# Variants of a minibinder against a cyanobacterial BolA protein

The binder covered a surface of its target, a BolA family transcriptional regulator from Cyanophyceae, where a methionine-rich helical stretch led through a short loop into a β-strand. This surface offered hydrophobic side chains, positive charges and accessible backbone groups. All structures and outcomes described here were computed, and none was tested experimentally.

Target sequence: MDATATIKTILQEKIGATIVEIEDRSDLHKHHQGRMNAPVGSGHYDAIVVAASFAGKTMMQQHRMVYAALSDQMQTTIHALSLKTYTPEQWQQI

Starting binder, 92 residues: SKKEVVRKVRKLIKKIKKSKDPKEILKLLDEMLEILEKSDEDVSEIFSIALSLIEIIRIRKEAGDLTKEQLKSIVKDHAKELKKAVKKFEKN

Modelled complex:
């Protein structure tokens, strides 16, 4: 199971996310030194997370819920994680 | 006050890039979040990147897994993203 699939499963299980869209951003990847021809992504992810559990919470609180759920991944595979968080109601308005 | 937000945030990015102390970097990022929280503008992209840097530093530092080289790399990458987000914000 790759890193993005793992992140998605964790957010579905821990915060009840109904939509998790994750992109591995490889644009920081041009790298001549020290990195093996790494099949591993850059560790930089952009994620959209939709969960009813975000209702009534500030954006900071919503983001912290995500980072807390992913604490192990933040220690290992995640180098940067930029978030957009929505309730299902907010997501429908997009 | 979009112009004022841009000026203050860019100044903080420069300070963050120059610091080698994770505690100082976290303090500068907290100042950045305070500025962003007071803004009426849509600063959500800048806010998200700043918070990502705060949380990765805190989590790895608590785990005892934050070398000087890792900190430099994490800060460099987030500073690049912050600069891009500020430029987009300025153009709006």
């Amino acid at each position: 199971m790759d890193a993005t699939a793992t992140i998605k499963t964790i957010l579905q299980e821990k915060i009840g996310a109904t939509i998790v869209e994750i992109e591995d951003r490889s644009d920081l990847h041009k790298h001549h030194q020290g990195r093996m021809n790494a099949p591993v992504g850059s560790g930089h992810y952009d994620a959209i997370v939709v969960a009813a559990s975000f209702a009534g919470k500030t954006m900071m609180q919503q983001h912290r819920m995500v980072y807390a759920a992913l604490s192990d991944q933040m220690q290992t595979t995640i180098h940067a994680l930029s978030l957009k968080t929505y309730t299902p109601e907010q997501w429908q308005q997009i | 006050s979009k112009k004022e937000v841009v000026r203050k945030v860019r100044k903080l990015i420069k300070k963050i890039k120059k610091s080698k102390d994770p505690k100082e970097i976290l303090k500068l990022l907290d100042e950045m979040l305070e500025i962003l929280e007071k803004s009426d503008e849509d600063v959500s992209e800048i806010f998200s990147i700043a918070l990502s840097l705060i949380e990765i530093i805190r989590i790895r530092k608590e785990a005892g897994d934050l070398t000087k080289e890792q900190l430099k790399s994490i800060v460099k990458d987030h500073a690049k993203e912050l600069k891009k987000a500020v430029k987009k914000f300025e153009k709006n």

In the starting model, binder helix 3 ran across the target from Met59 to Gln75 and also hydrogen-bonded to the loop and strand backbone. Binder helix 4 met target Arg25, His44, His79 and Ala80. At each step, a script mutated the best design so far, called the parent, and the variant was compared with it.

## R58V

R58V decreased predicted affinity and was dropped. In helix 3, binder Arg58 had been near the like-charged target Arg64, whereas valine made no stable contact. Binder Ser73 also gained a hydrogen bond to target His79. Both changes looked favorable, so the contacts did not explain the result.

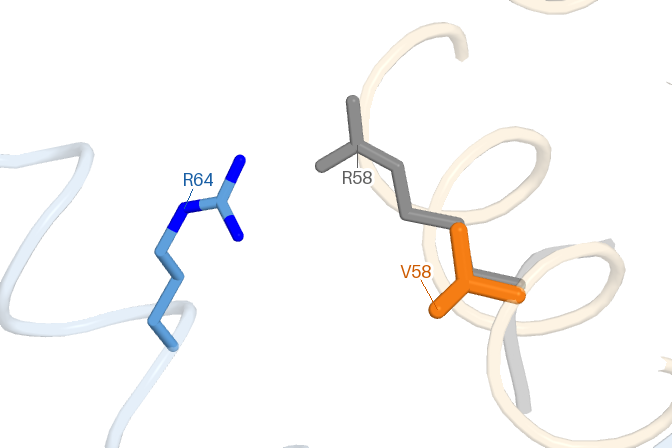
R58V beside target Arg64, with the old side chain in gray, the new one in orange and the target in blue. Each close-up shows one of several predicted models, with close polar atoms joined by dashes; some don't hold up in repeat predictions, and the text doesn't count them.

## E55V/D77K

Predicted affinity decreased sharply with E55V/D77K, and the parent was retained. Binder Glu55, in helix 3, had formed a salt bridge with target Arg64 and rested against Tyr67. Binder Asp77, in helix 4, had hydrogen-bonded to target His44 and His79. The variant could not be placed reliably on the target, so losing either carboxylate, or both, may have been responsible.

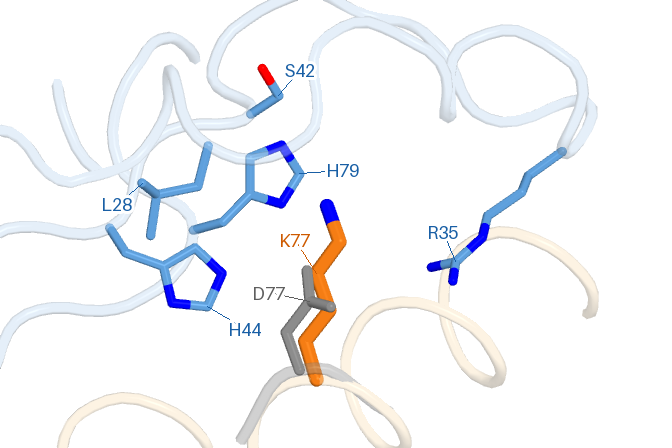
D77K with target Leu28, Arg35, Ser42, His44 and His79.

## E55D/I59Q

E55D/I59Q, both in helix 3, greatly decreased predicted affinity and was discarded. The binding geometry was again uncertain. Aspartate kept the charge but may have been too short to reach target Arg64, while glutamine put a polar group where binder Ile59 had lain against target Met74 and Gln75. Their effects could not be separated.

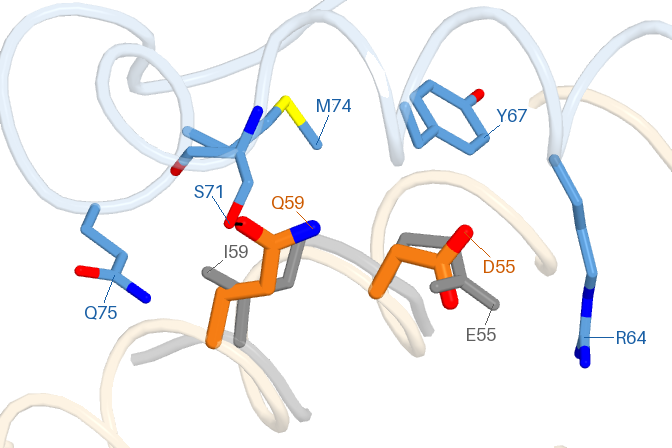
E55D and I59Q with target Arg64, Tyr67, Ser71, Met74 and Gln75.

## K80H

K80H left predicted affinity essentially unchanged and was not adopted. Binder Lys80, in helix 4, had only grazed target Leu28, and histidine found no lasting partner, suggesting a peripheral position.

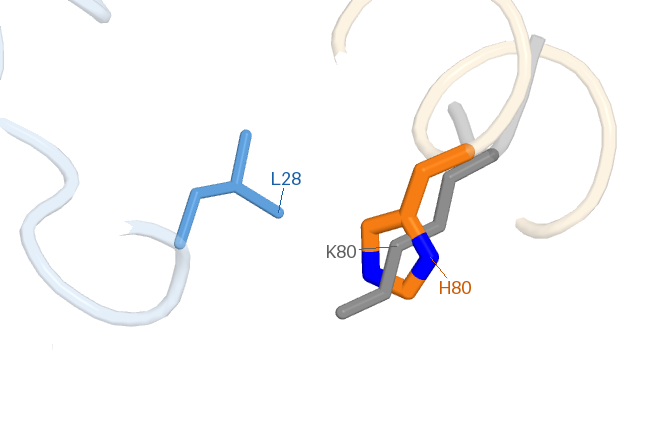
K80H near target Leu28.

## I74L

With I74L, predicted affinity increased, and the variant became the parent. Both side chains at this helix 4 position rested against target His79. Leucine branches farther from the backbone and favors helices more than isoleucine does, so it may have fitted the ring better or steadied the helix.

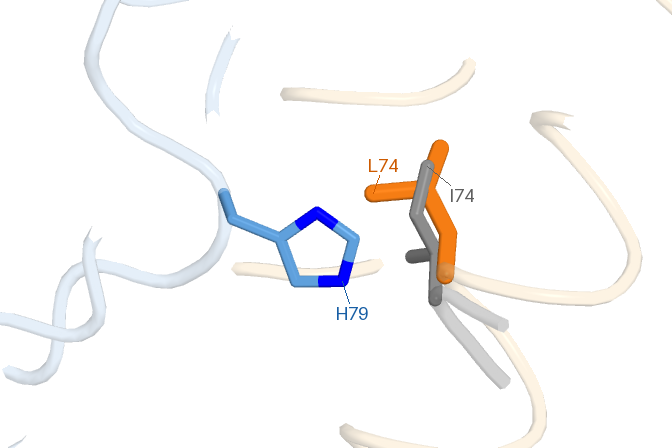
I74L beside target His79.

## V5L/R60K

A large decrease in predicted affinity followed V5L/R60K, which was rejected. Binder position 5, in helix 1, had no persistent target contact before or after. In helix 3, binder Arg60 had hydrogen-bonded to the backbone of target Met74 and Ile78; lysine bonded to that of Gln75 instead. Binder Ser48 also lost its hydrogen bond to target Ser82. Lysine's amine may have been unable to bridge the backbone as a guanidinium could, although R60K was not tested alone.

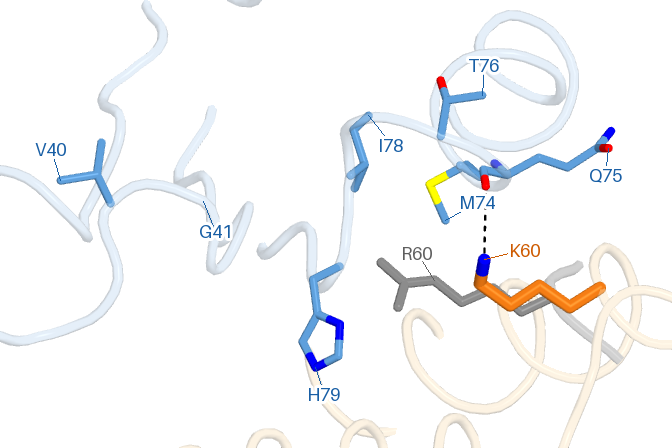
R60K with target residues including Met74, Gln75, Thr76, Ile78 and His79.

## S52I

S52I lowered predicted affinity and was not kept. Binder Ser52, in helix 3, had hydrogen-bonded to the backbone of target Leu81. Isoleucine instead pressed against Tyr67, Met74 and Leu81, while binder Ser48 lost its hydrogen bonds to target Ser82 and the Leu83 backbone. The added hydrophobic contact apparently did not compensate for the lost bonds to the strand.

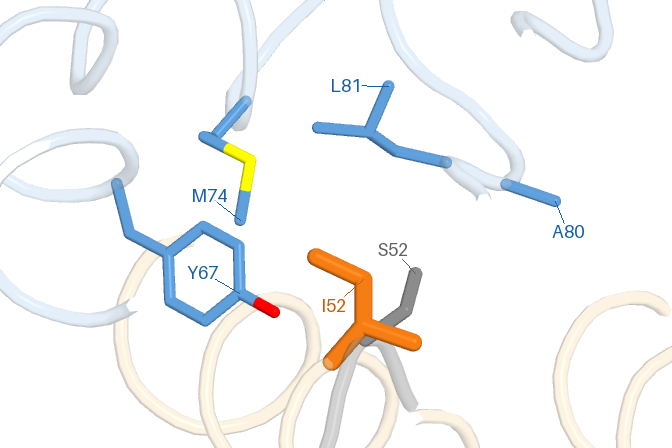
S52I among target Tyr67, Met74, Ala80 and Leu81.

## K68D

Predicted affinity held about level with K68D, so the parent stayed. Neither side chain at this helix 4 position engaged the target consistently, which probably explained why charge reversal was tolerated. Binder Lys84 came near the like-charged target Arg25 without evident cost.

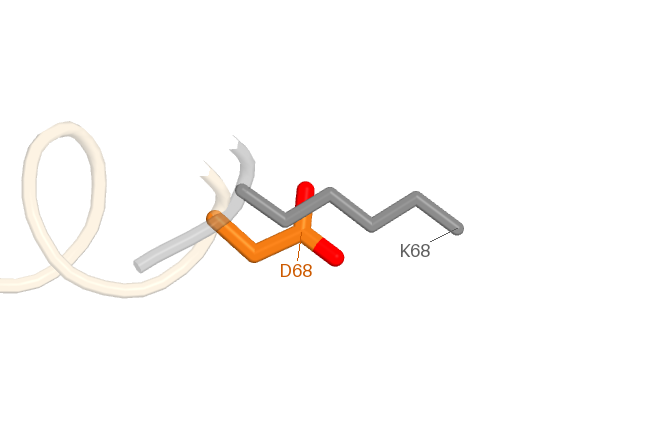
K68D, with no target residue near enough to be drawn.

## H78F

H78F decreased predicted affinity steeply and was set aside. At this helix 4 position, both rings contacted target Ala80. Elsewhere, however, binder Ser48 lost its hydrogen bond to target Ser82, and binder Ile56 and Arg60 lost contact with target His79 and Gln75, respectively. The larger, nonpolar ring may have shifted how the binder sat.

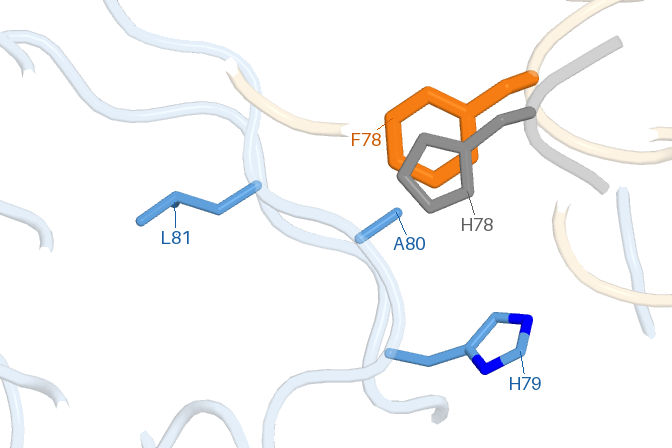
H78F with target His79, Ala80 and Leu81.

## L51R

L51R brought a large decrease in predicted affinity, leaving the parent in place. Binder Leu51, in helix 3, had nestled among target Met60, His63 and Tyr67. Arginine retained only Tyr67 from this group and carried positive charge close to target Arg64. Lost packing and repulsion probably both contributed, and binder Ser48 again lost its bond to target Ser82.

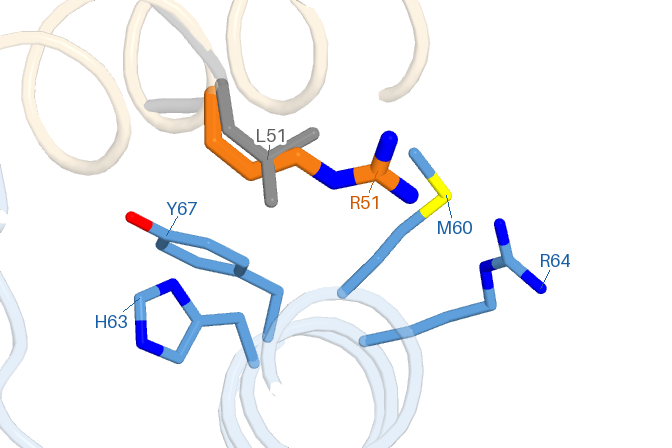
L51R among target Met60, His63, Arg64 and Tyr67.

## I56V

I56V increased predicted affinity and joined I74L in the parent. Binder Ile56, in helix 3, had contacted target Met74 and His79, whereas valine met only Met74. The smaller side chain may have relieved crowding, but the contacts alone did not account for the gain.

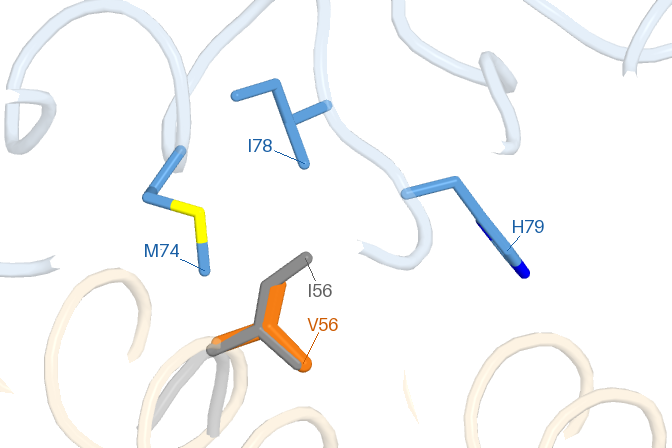
I56V with target Met74, Ile78 and His79.

## I59T/D77R

I59T/D77R strongly decreased predicted affinity and was dropped. Binder Thr59 kept contact with target Met74 but not Gln75. Binder Arg77 lay against target His44, giving up aspartate's hydrogen bond and packing with His79, which bonded to binder Arg60 instead. Reduced hydrophobic surface, charge reversal or both could have caused the decline.

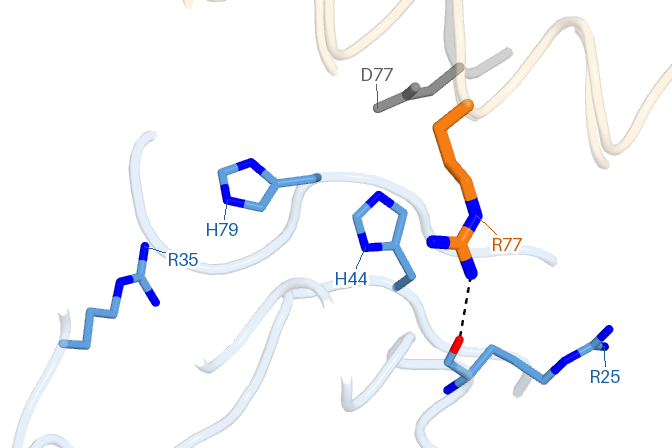
D77R with target Arg25, Arg35, His44 and His79.

## I59L/D77V

Predicted affinity decreased with I59L/D77V, and neither mutation was carried forward. Binder Leu59 contacted target Ser71 and Met74, and its backbone hydrogen-bonded to Gln75. Binder Val77 met target His44 but could not replace the hydrogen bond to His79. That loss was a plausible cause, though a cost from leucine could not be excluded.

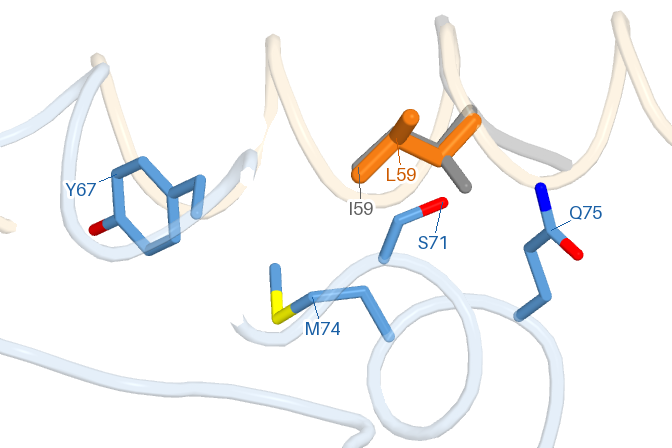
I59L with target Tyr67, Ser71, Met74 and Gln75.

## R60V

R60V produced a steep decrease in predicted affinity and was discarded. Valine only brushed target Met74 and Gln75, and arginine's hydrogen bonds to the Met74 and Ile78 backbone disappeared. This single mutation supported the inference from V5L/R60K that the site favored arginine's reach and spread of hydrogen-bond donors.

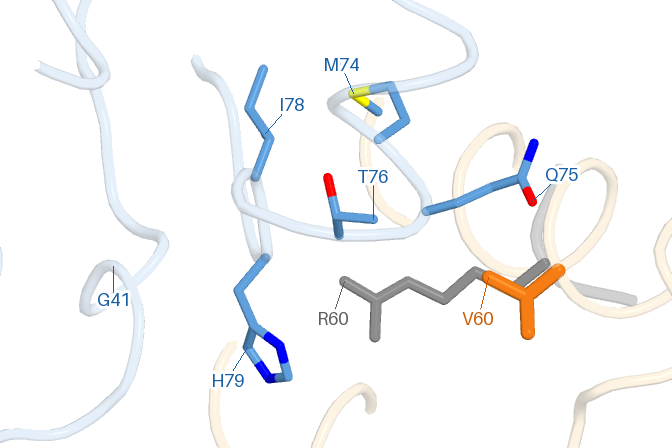
R60V with target residues including Met74, Gln75 and Ile78.

## D65E/D77N

D65E/D77N made no appreciable difference to predicted affinity and was not adopted. Binder position 65, in the loop between helices 3 and 4, still only skimmed target Gln75. Binder Asn77 hydrogen-bonded to target His44 rather than His79, while binder Arg60 gained bonds to target His79 and the Thr76 backbone. In this combination, a neutral polar side chain appeared sufficient at position 77.

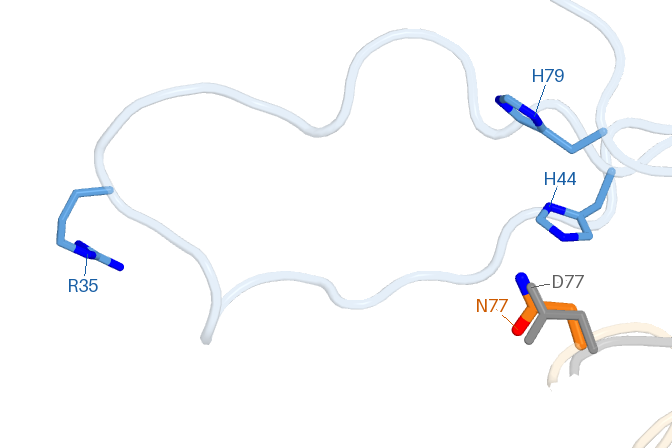
D77N with target Arg35, His44 and His79.

## D65V/E81M

Predicted affinity increased with D65V/E81M, and both mutations entered the parent. Binder Val65 settled against target Gln75, which aspartate had hardly reached. In helix 4, binder Met81 exchanged glutamate's salt bridge with target Arg25 for contact with Ala80. Added nonpolar packing may have outweighed losing that bridge and the contact between binder Ser44 and target Met59, but neither mutation could be credited individually.

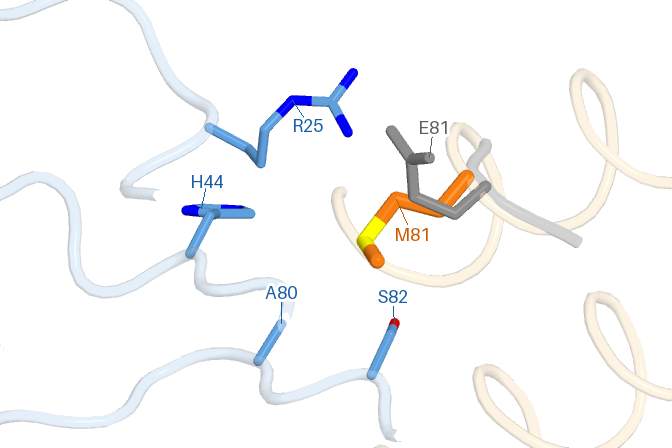
E81M with target Arg25, His44, Ala80 and Ser82.

## L33P

After L33P, predicted affinity was about the same, and the parent was retained. In helix 2, proline made fuller contact with target Met60 than leucine had. Binder Ser44 regained target Met59, and target Tyr67 traded contact with binder Leu51 for a hydrogen bond to the binder's Ser52 backbone. These shifts may have balanced out, although proline usually destabilizes helices.

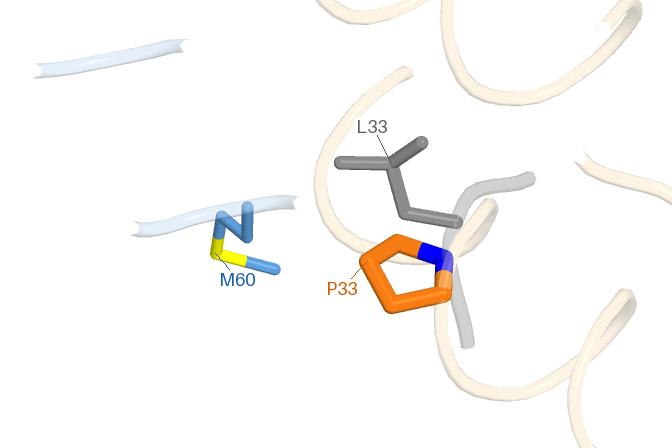
L33P beside target Met60.

## I56V/D65V/I74L/E81M

The best design overall carried I56V/D65V/I74L/E81M. Its interface was modelled with confidence, and its predicted affinity was greatly increased over that of the start.

Final binder: SKKEVVRKVRKLIKKIKKSKDPKEILKLLDEMLEILEKSDEDVSEIFSIALSLIEVIRIRKEAGVLTKEQLKSLVKDHAKMLKKAVKKFEKN

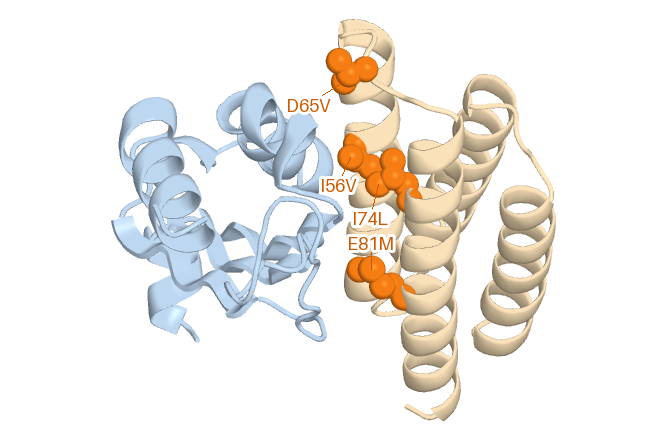
The final complex, with the target in pale blue, the binder in pale orange and the side chains that differ from the start as orange spheres.

The predictions favored a hydrophobic face on binder helix 3: Phe47 and Leu51 around target Met60, and a compact Val56 with Ile59 against target Met74. Polar residues complemented this face, with binder Ser48 and Ser52 bonding to the strand backbone, binder Arg60 bridging the backbone of target Met74 and Ile78, and binder Glu55 pairing with target Arg64. Phe47 and Ser48 were never varied, and positions 55, 59, 65, 77 and 81 changed only in double mutants, so their preferences were less certain.

Beyond helix 3, the predictions favored binder Leu74 and a short polar residue at position 77 near target His79 and His44, binder His78 and Met81 against target Ala80, and binder Val65 against target Gln75. They also favored arginine over valine at position 58, for no evident reason. They disfavored positive charge at binder position 51 and probably 77, bulkier nonpolar groups at 52 or 78, and variants that replaced Glu55, Ile59 or Arg60.